Design review of an antibody Fv against nucleoside-diphosphate kinase

The target is nucleoside-diphosphate kinase from the Rhizobium/Agrobacterium group: MSSLHRTMPVIGATDFQTLSRLTIVALSNDFDVGPDLSDKLENLWVLADDQVSTDTVCLGSTVSYEVDGEKRQVTVVLPDEVRVDAAHLSVLTPLGVALLGLKPGDRGEWNSRDGRQHQLTVVSVDRAGQRWAVASLAANNQ

The starting Fv is: VH: QVQLQESGPGLVKPSQTLSLTCSFSGFSHPLSRMVAGWIRQPSGKGLEWLAYIHSDGSTNYNPSLKSRLTISKDTSKNQVSLKITSVTAADTAVYFCARIILKTAHYWGQGTLVTVSS VL: DIQMTQSTSSLSASVGDRVTITCRASQRILVLLAWYQQKPGKAVKLLIYYVKDLFSGVPSRFSGSGSGTDYTLTISSLQQEDFATYFCQQSPSPHYTFGQGTKLEIK

Predicted complex (target, then binder):
Amino acid sequence: MSSLHRTMPVIGATDFQTLSRLTIVALSNDFDVGPDLSDKLENLWVLADDQVSTDTVCLGSTVSYEVDGEKRQVTVVLPDEVRVDAAHLSVLTPLGVALLGLKPGDRGEWNSRDGRQHQLTVVSVDRAGQRWAVASLAANNQ
Amino acid sequence: QVQLQESGPGLVKPSQTLSLTCSFSGFSHPLSRMVAGWIRQPSGKGLEWLAYIHSDGSTNYNPSLKSRLTISKDTSKNQVSLKITSVTAADTAVYFCARIILKTAHYWGQGTLVTVSS
Amino acid sequence: DIQMTQSTSSLSASVGDRVTITCRASQRILVLLAWYQQKPGKAVKLLIYYVKDLFSGVPSRFSGSGSGTDYTLTISSLQQEDFATYFCQQSPSPHYTFGQGTKLEIK
């Protein structure tokens, strides 16, 4: 596997701007994921928002994915938008960076805190935003 | 304080290979997690992107110069290098290295002049 | 490739003046336009990224605007230290390109 973000082709201009501001804050405060988010954004093509397909993972997307045959679901949000009683995943995490820009069928990679490399496959993406009170999933992802 | 320091030969003869090195220091993250690149400026002229290298080692080159350029990094030394083969007088310029963040050059070295002359 | 054009190669102005520098792209560039300042004998500095966002430590007299193909850097009240050459840069294309530069000189 060459890179956890190399397969992601596009991002909308609004999300790019928002995530760029977040990245500058993350780098200024020495967050470990800051360089990863910066590198991910460097490798994305920026499109007008209406040119990005609805099945591309962006801020606010609810993503169903598989890891080792197990299905999981999260909603990708900004750090200050994480709610305890929703299956929210901060984009400022290794998994959040890995998911950004993926589409159904795409693979992503990230390293867990113990240093192990993981792979996921995106199953579905929903921008309509469903709220599920699956607190155990949110607690496991930080 | 963060610093980027270019090092180069000063003078190179035509048809030879120009080799440049940039040392990174003072950053809180290692070069293995950075995007870095090279920009040049011929005397009295504008700025020209040459190449950049991602954290994973993948590269992008200026298409008009791609056949002559090689960018590489040595993460153990926190150094990024550029080679330009078969140089001519047109390659005389000040060469800058930069750290690229969010598709822009946030940090620049002071530049090093390379003159191509017989 | 996206070409960037700064049609004015030099501008003369006095301390206190409001100065506007323009940059035109050969095709639409969304938010991916940066401005740099270069002074003789000094490192190049990033001023503005993403059209209008000021880089850390840049004085508030600098501002950026524009959309589509037309972009502007404005200095609201010119100071002595602002005499320099200014470059725009695009990055929607993976081949980043600069404008030719606009030299701001003392009148």

Binder residues carry the prefix H: (heavy chain) or L: (light chain), target residues carry none, and numbering is sequential along each chain. Every structure and outcome here is computed, not measured.

The site spans helical stretches from A13 to L27 and from P35 to N43, the loop between them, and a strand from W45 to L47. It combines hydrophobic surface, including F16, I24, L27 and L41, with an acidic flank of D30, D32, D36, D39 and E42. CDR-H1 and CDR-H2 face the acids, CDR-H3 reaches both helical stretches, and the light chain covers the strand and the surface from F16 to R21. Each candidate is built on and compared with the reference, the best design so far.

The first candidate, H:H29Y, scores above the starting design and becomes the reference. The histidine in CDR-H1 rests only against P35. Tyrosine keeps that contact, extends across L27, D30 and F31, and hydrogen-bonds to the F31 backbone. Its larger ring and hydroxyl probably suit a patch offering both nonpolar surface and exposed backbone. Elsewhere, H:H106 meets I24, while H:H54 loosens from E42 and N43.

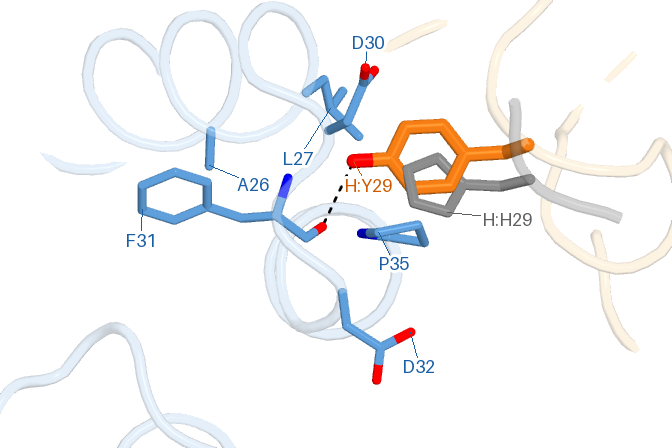
H:H29Y near L27, D30, F31 and P35, with the old side chain gray, the new one orange and target residues blue. Each close-up shows one of several predicted models, with close polar atoms joined by dashes; a bond that most other predictions lack is treated as absent in the text.

Pairing H:K103R with L:Y50W leaves predicted affinity about unchanged, and neither is kept. In CDR-H3, arginine preserves the hydrogen bond from its own backbone to E42, but its side chain binds the backbone of L41 and L44 instead of E42. In CDR-L2, tryptophan stays on S20 while trading F16 and Q17 for R21 and I24. These look like even exchanges, although opposing effects could be cancelling.

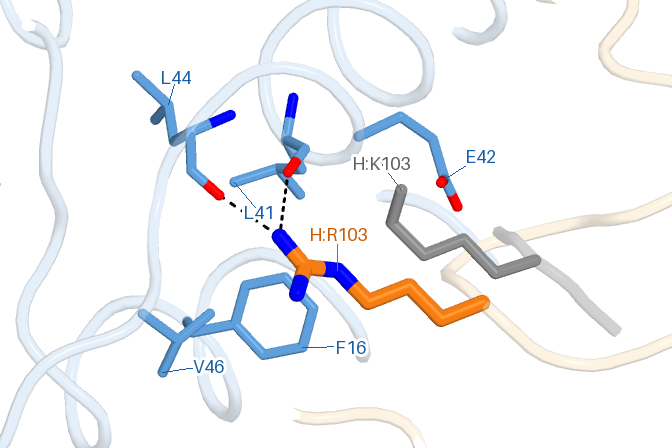
H:K103R beside L41, E42 and L44.

H:S55N scores level with the reference, so serine stays. Serine at this CDR-H2 position hydrogen-bonds to D39, whereas asparagine lies against D39 and bonds to it through the binder backbone. Either small polar residue seems adequate.

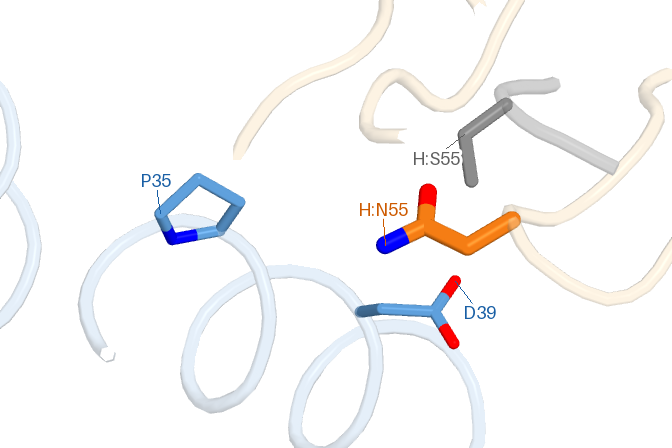
H:S55N with P35 and D39.

Together, H:Y29W and H:I101K are expected to reduce affinity and are dropped. Tryptophan retains only L27 from the tyrosine's patch, and lysine in CDR-H3 gives up the isoleucine's contact with L27 to graze I24 and E42. The binder shifts, breaking the links from H:S28 to D30 and from H:R33 to D32. The missing hydroxyl and a new charge near nonpolar surface are both plausible causes.

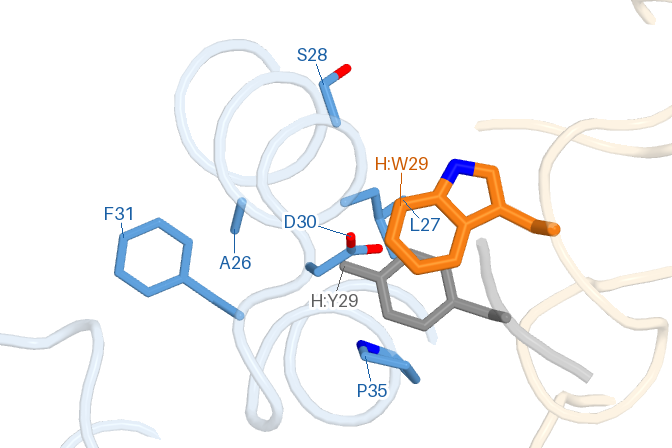
H:Y29W near L27, D30, F31 and P35.

H:R33Y brings a large predicted loss. The arginine in CDR-H1 forms salt bridges with D32 and D36, hydrogen-bonds to the D32 backbone and lies against P35. Tyrosine keeps only P35, and in the shifted pose H:S28 and H:Y29 lose their hydrogen bonds too. A neutral ring apparently cannot replace a positive charge among these acids.

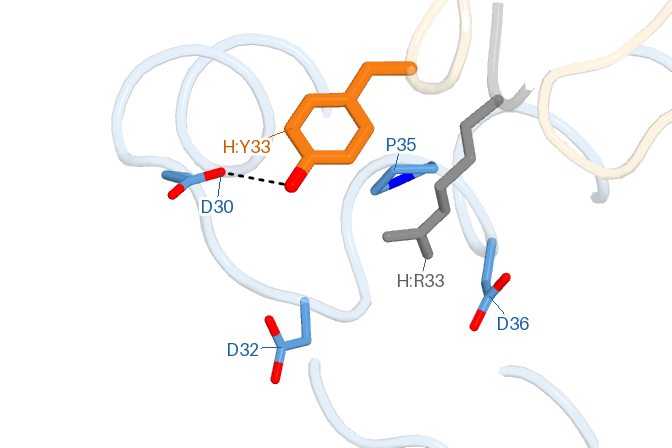
H:R33Y with D30, D32, P35 and D36.

The candidate carrying H:Y29L and H:L102E scores far below the reference. Its complex cannot be modelled reliably, so its contacts are unknown. In the reference, H:L102 of CDR-H3 sits among S20, T23, I24 and L41, close to E42, where burying a carboxylate would probably be costly. Leucine in place of H:Y29 also lacks the ring and hydroxyl, so either substitution may contribute.

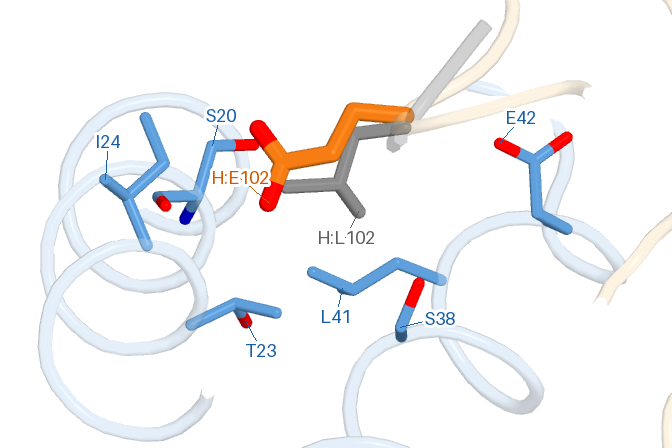
H:L102E among S20, T23, I24, L41 and E42.

H:R33K is expected to reduce affinity, and arginine stays. Lysine holds P35 and the salt bridge to D36 but no longer engages D32. The loss is milder than with tyrosine, suggesting that charge supplies part of the benefit and that arginine's broad guanidinium adds more by spanning neighbouring acids.

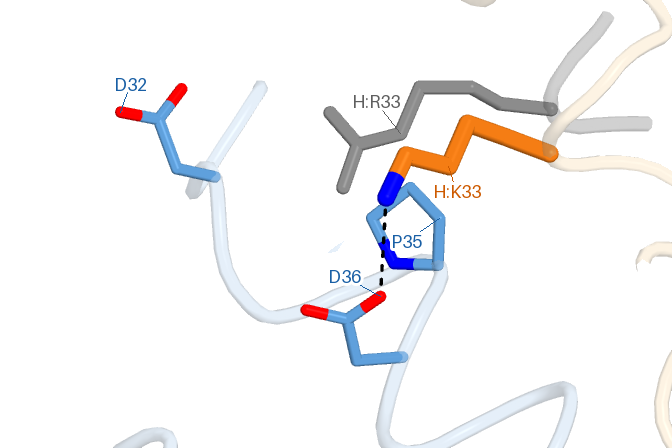
H:R33K beside D32, P35 and D36.

Combining H:Y29M with H:R33P gives a large predicted loss. Methionine keeps only L27 and proline only P35, so the hydrogen bonds and salt bridges of both positions disappear. The binder moves, and H:S28 parts from D30 and H:I101 from L27. Proline may also distort CDR-H1, but the two substitutions cannot be judged separately.

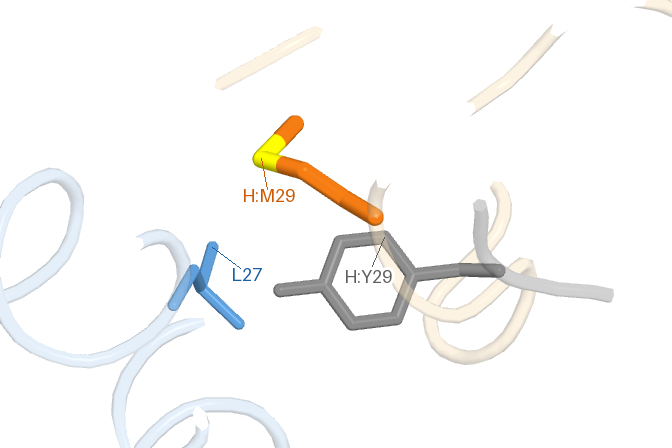
H:Y29M next to L27, with the old binder laid onto the new pose.

L:Y49W makes no appreciable difference to predicted affinity and is not retained. Tyrosine and tryptophan at this framework position both lean on I24, and the larger ring appears to add nothing useful.

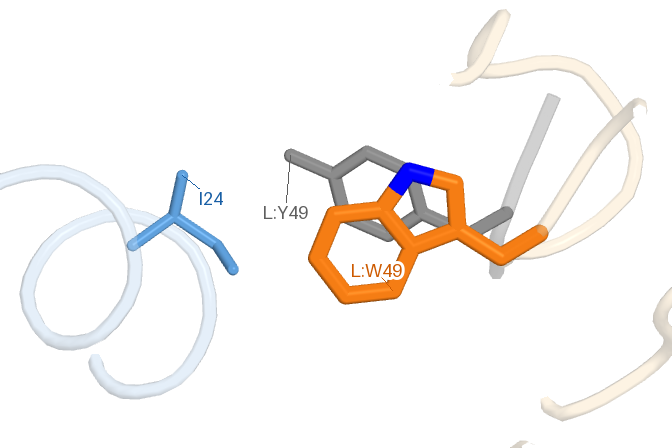
L:Y49W next to I24.

H:L102I is expected to enhance affinity and joins H:H29Y in the reference. Like leucine, isoleucine contacts S20, T23 and L41 and hydrogen-bonds through its backbone to E42. It leaves I24 and reaches F16 and S38, while the adjacent H:K103 gains a hydrogen bond to the L44 backbone. Since the two residues are equal in size and similarly hydrophobic, shape is the likely reason: branching nearer the backbone seems to fit better between the helices.

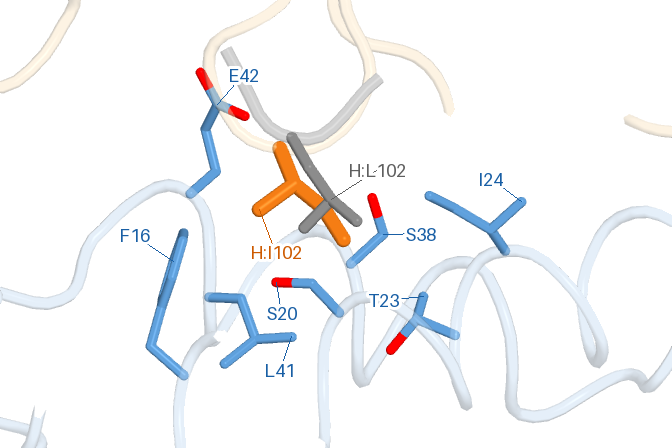
H:L102I among F16, S20, T23, I24, S38 and L41.

With H:Y52F, the candidate scores about the same as the reference, which stands. The CDR-H2 tyrosine only brushes E42 and phenylalanine has no consistent partner, so the hydroxyl probably contributes little.

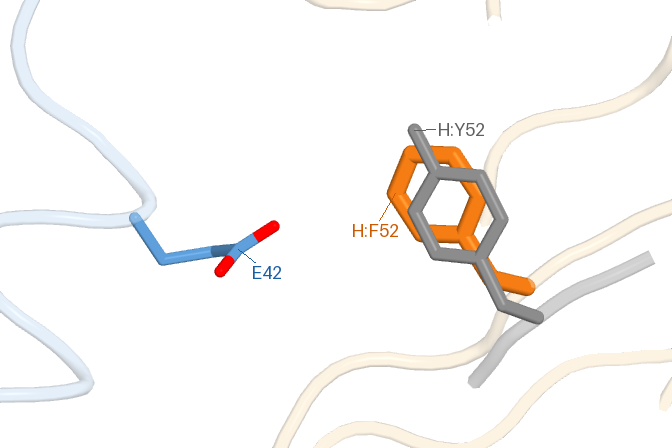
H:Y52F near E42.

H:R33G scores far below the reference. Glycine forfeits the interactions with D32 and D36 and scarcely reaches P35. The hydrogen bonds from H:S28 to D30 and from H:Y29 to F31 go as well. Tyrosine at this position costs the same bonds, which suggests that a long cationic side chain helps seat the surrounding loop.

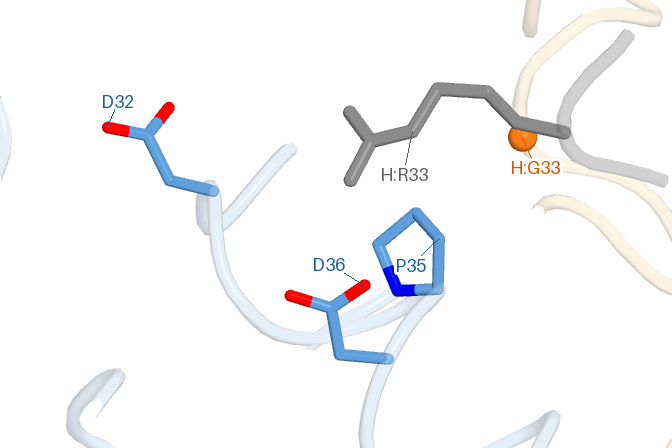
H:R33G with D32, P35 and D36.

H:H54K together with L:P92F yields a predicted gain, and both enter the reference. In CDR-H2, where histidine only skims E42 and N43, lysine lies along E42 and hydrogen-bonds to N43. In CDR-L3, proline has no lasting target contact, while phenylalanine lightly touches W45 and V46. A flexible cation plausibly suits the acidic helix, but neither substitution is tested alone. Elsewhere, L:V31 gains A13 and the L:Y50 backbone bonds to Q17, while H:R33 releases D32 and now pairs with D36 and D39.

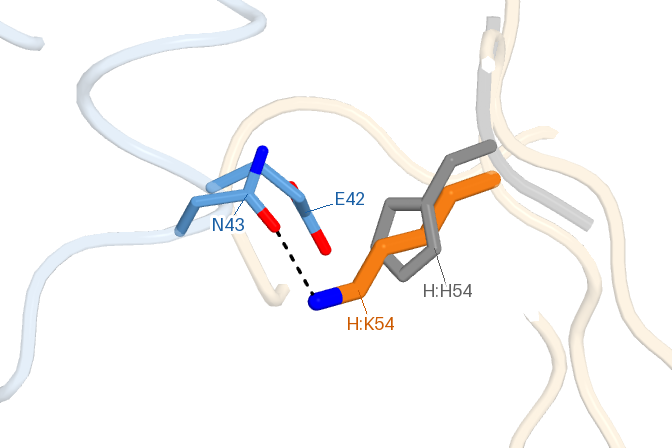
H:H54K beside E42 and N43.

H:R33Y with H:I102Q is expected to reduce affinity sharply, and neither is kept. Tyrosine again retains P35 without the salt bridges. Glutamine holds T23 and L41 but loses F16, S20, S38 and the backbone hydrogen bond to E42. A polar amide may fit poorly there, although H:R33Y alone already brings a large predicted loss in an earlier reference, leaving the glutamine's share uncertain.

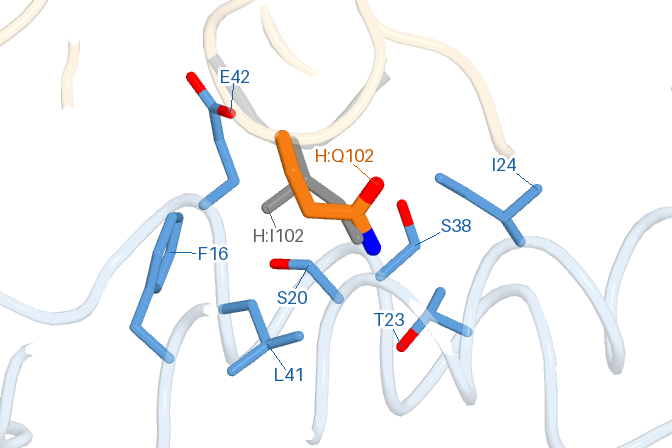
H:I102Q among F16, S20, T23, S38, L41 and E42.

The best design carries H:H29Y, H:H54K, H:L102I and L:P92F, scores far above the start, and has a confidently predicted interface: VH: QVQLQESGPGLVKPSQTLSLTCSFSGFSYPLSRMVAGWIRQPSGKGLEWLAYIKSDGSTNYNPSLKSRLTISKDTSKNQVSLKITSVTAADTAVYFCARIIIKTAHYWGQGTLVTVSS VL: DIQMTQSTSSLSASVGDRVTITCRASQRILVLLAWYQQKPGKAVKLLIYYVKDLFSGVPSRFSGSGSGTDYTLTISSLQQEDFATYFCQQSFSPHYTFGQGTKLEIK

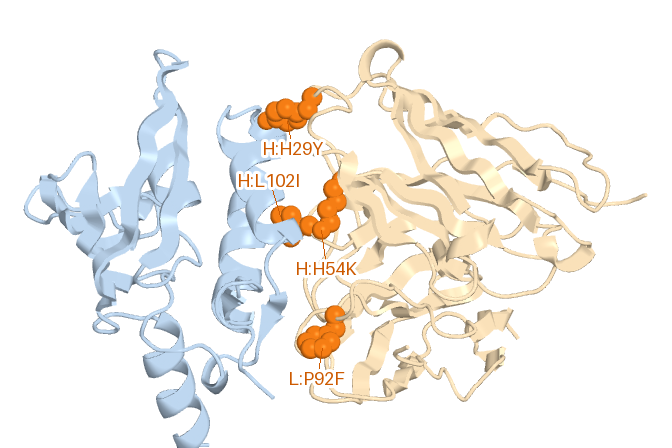
The whole final complex, with the target pale blue, the binder pale orange and side chains that differ from the start as orange spheres.

For this target, the predictions favor an interface carried by CDR-H1 and CDR-H3. They prefer tyrosine at H:29, covering L27 and P35 and bonding to the F31 backbone; arginine at H:33, bridging D36 and a nearby aspartate; and a branched hydrophobe at H:102, with isoleucine ahead of leucine. Lysine at H:54 and phenylalanine at L:92 are favored as a pair. Conservative substitutions at H:52, H:55 and L:49, and jointly at H:103 and L:50, are tolerated without predicted benefit.

The clearest thing to avoid is replacing H:R33, even with lysine. The predictions also argue against exchanging H:Y29 or putting charged or polar side chains at H:101 and H:102, although that evidence comes only from paired substitutions.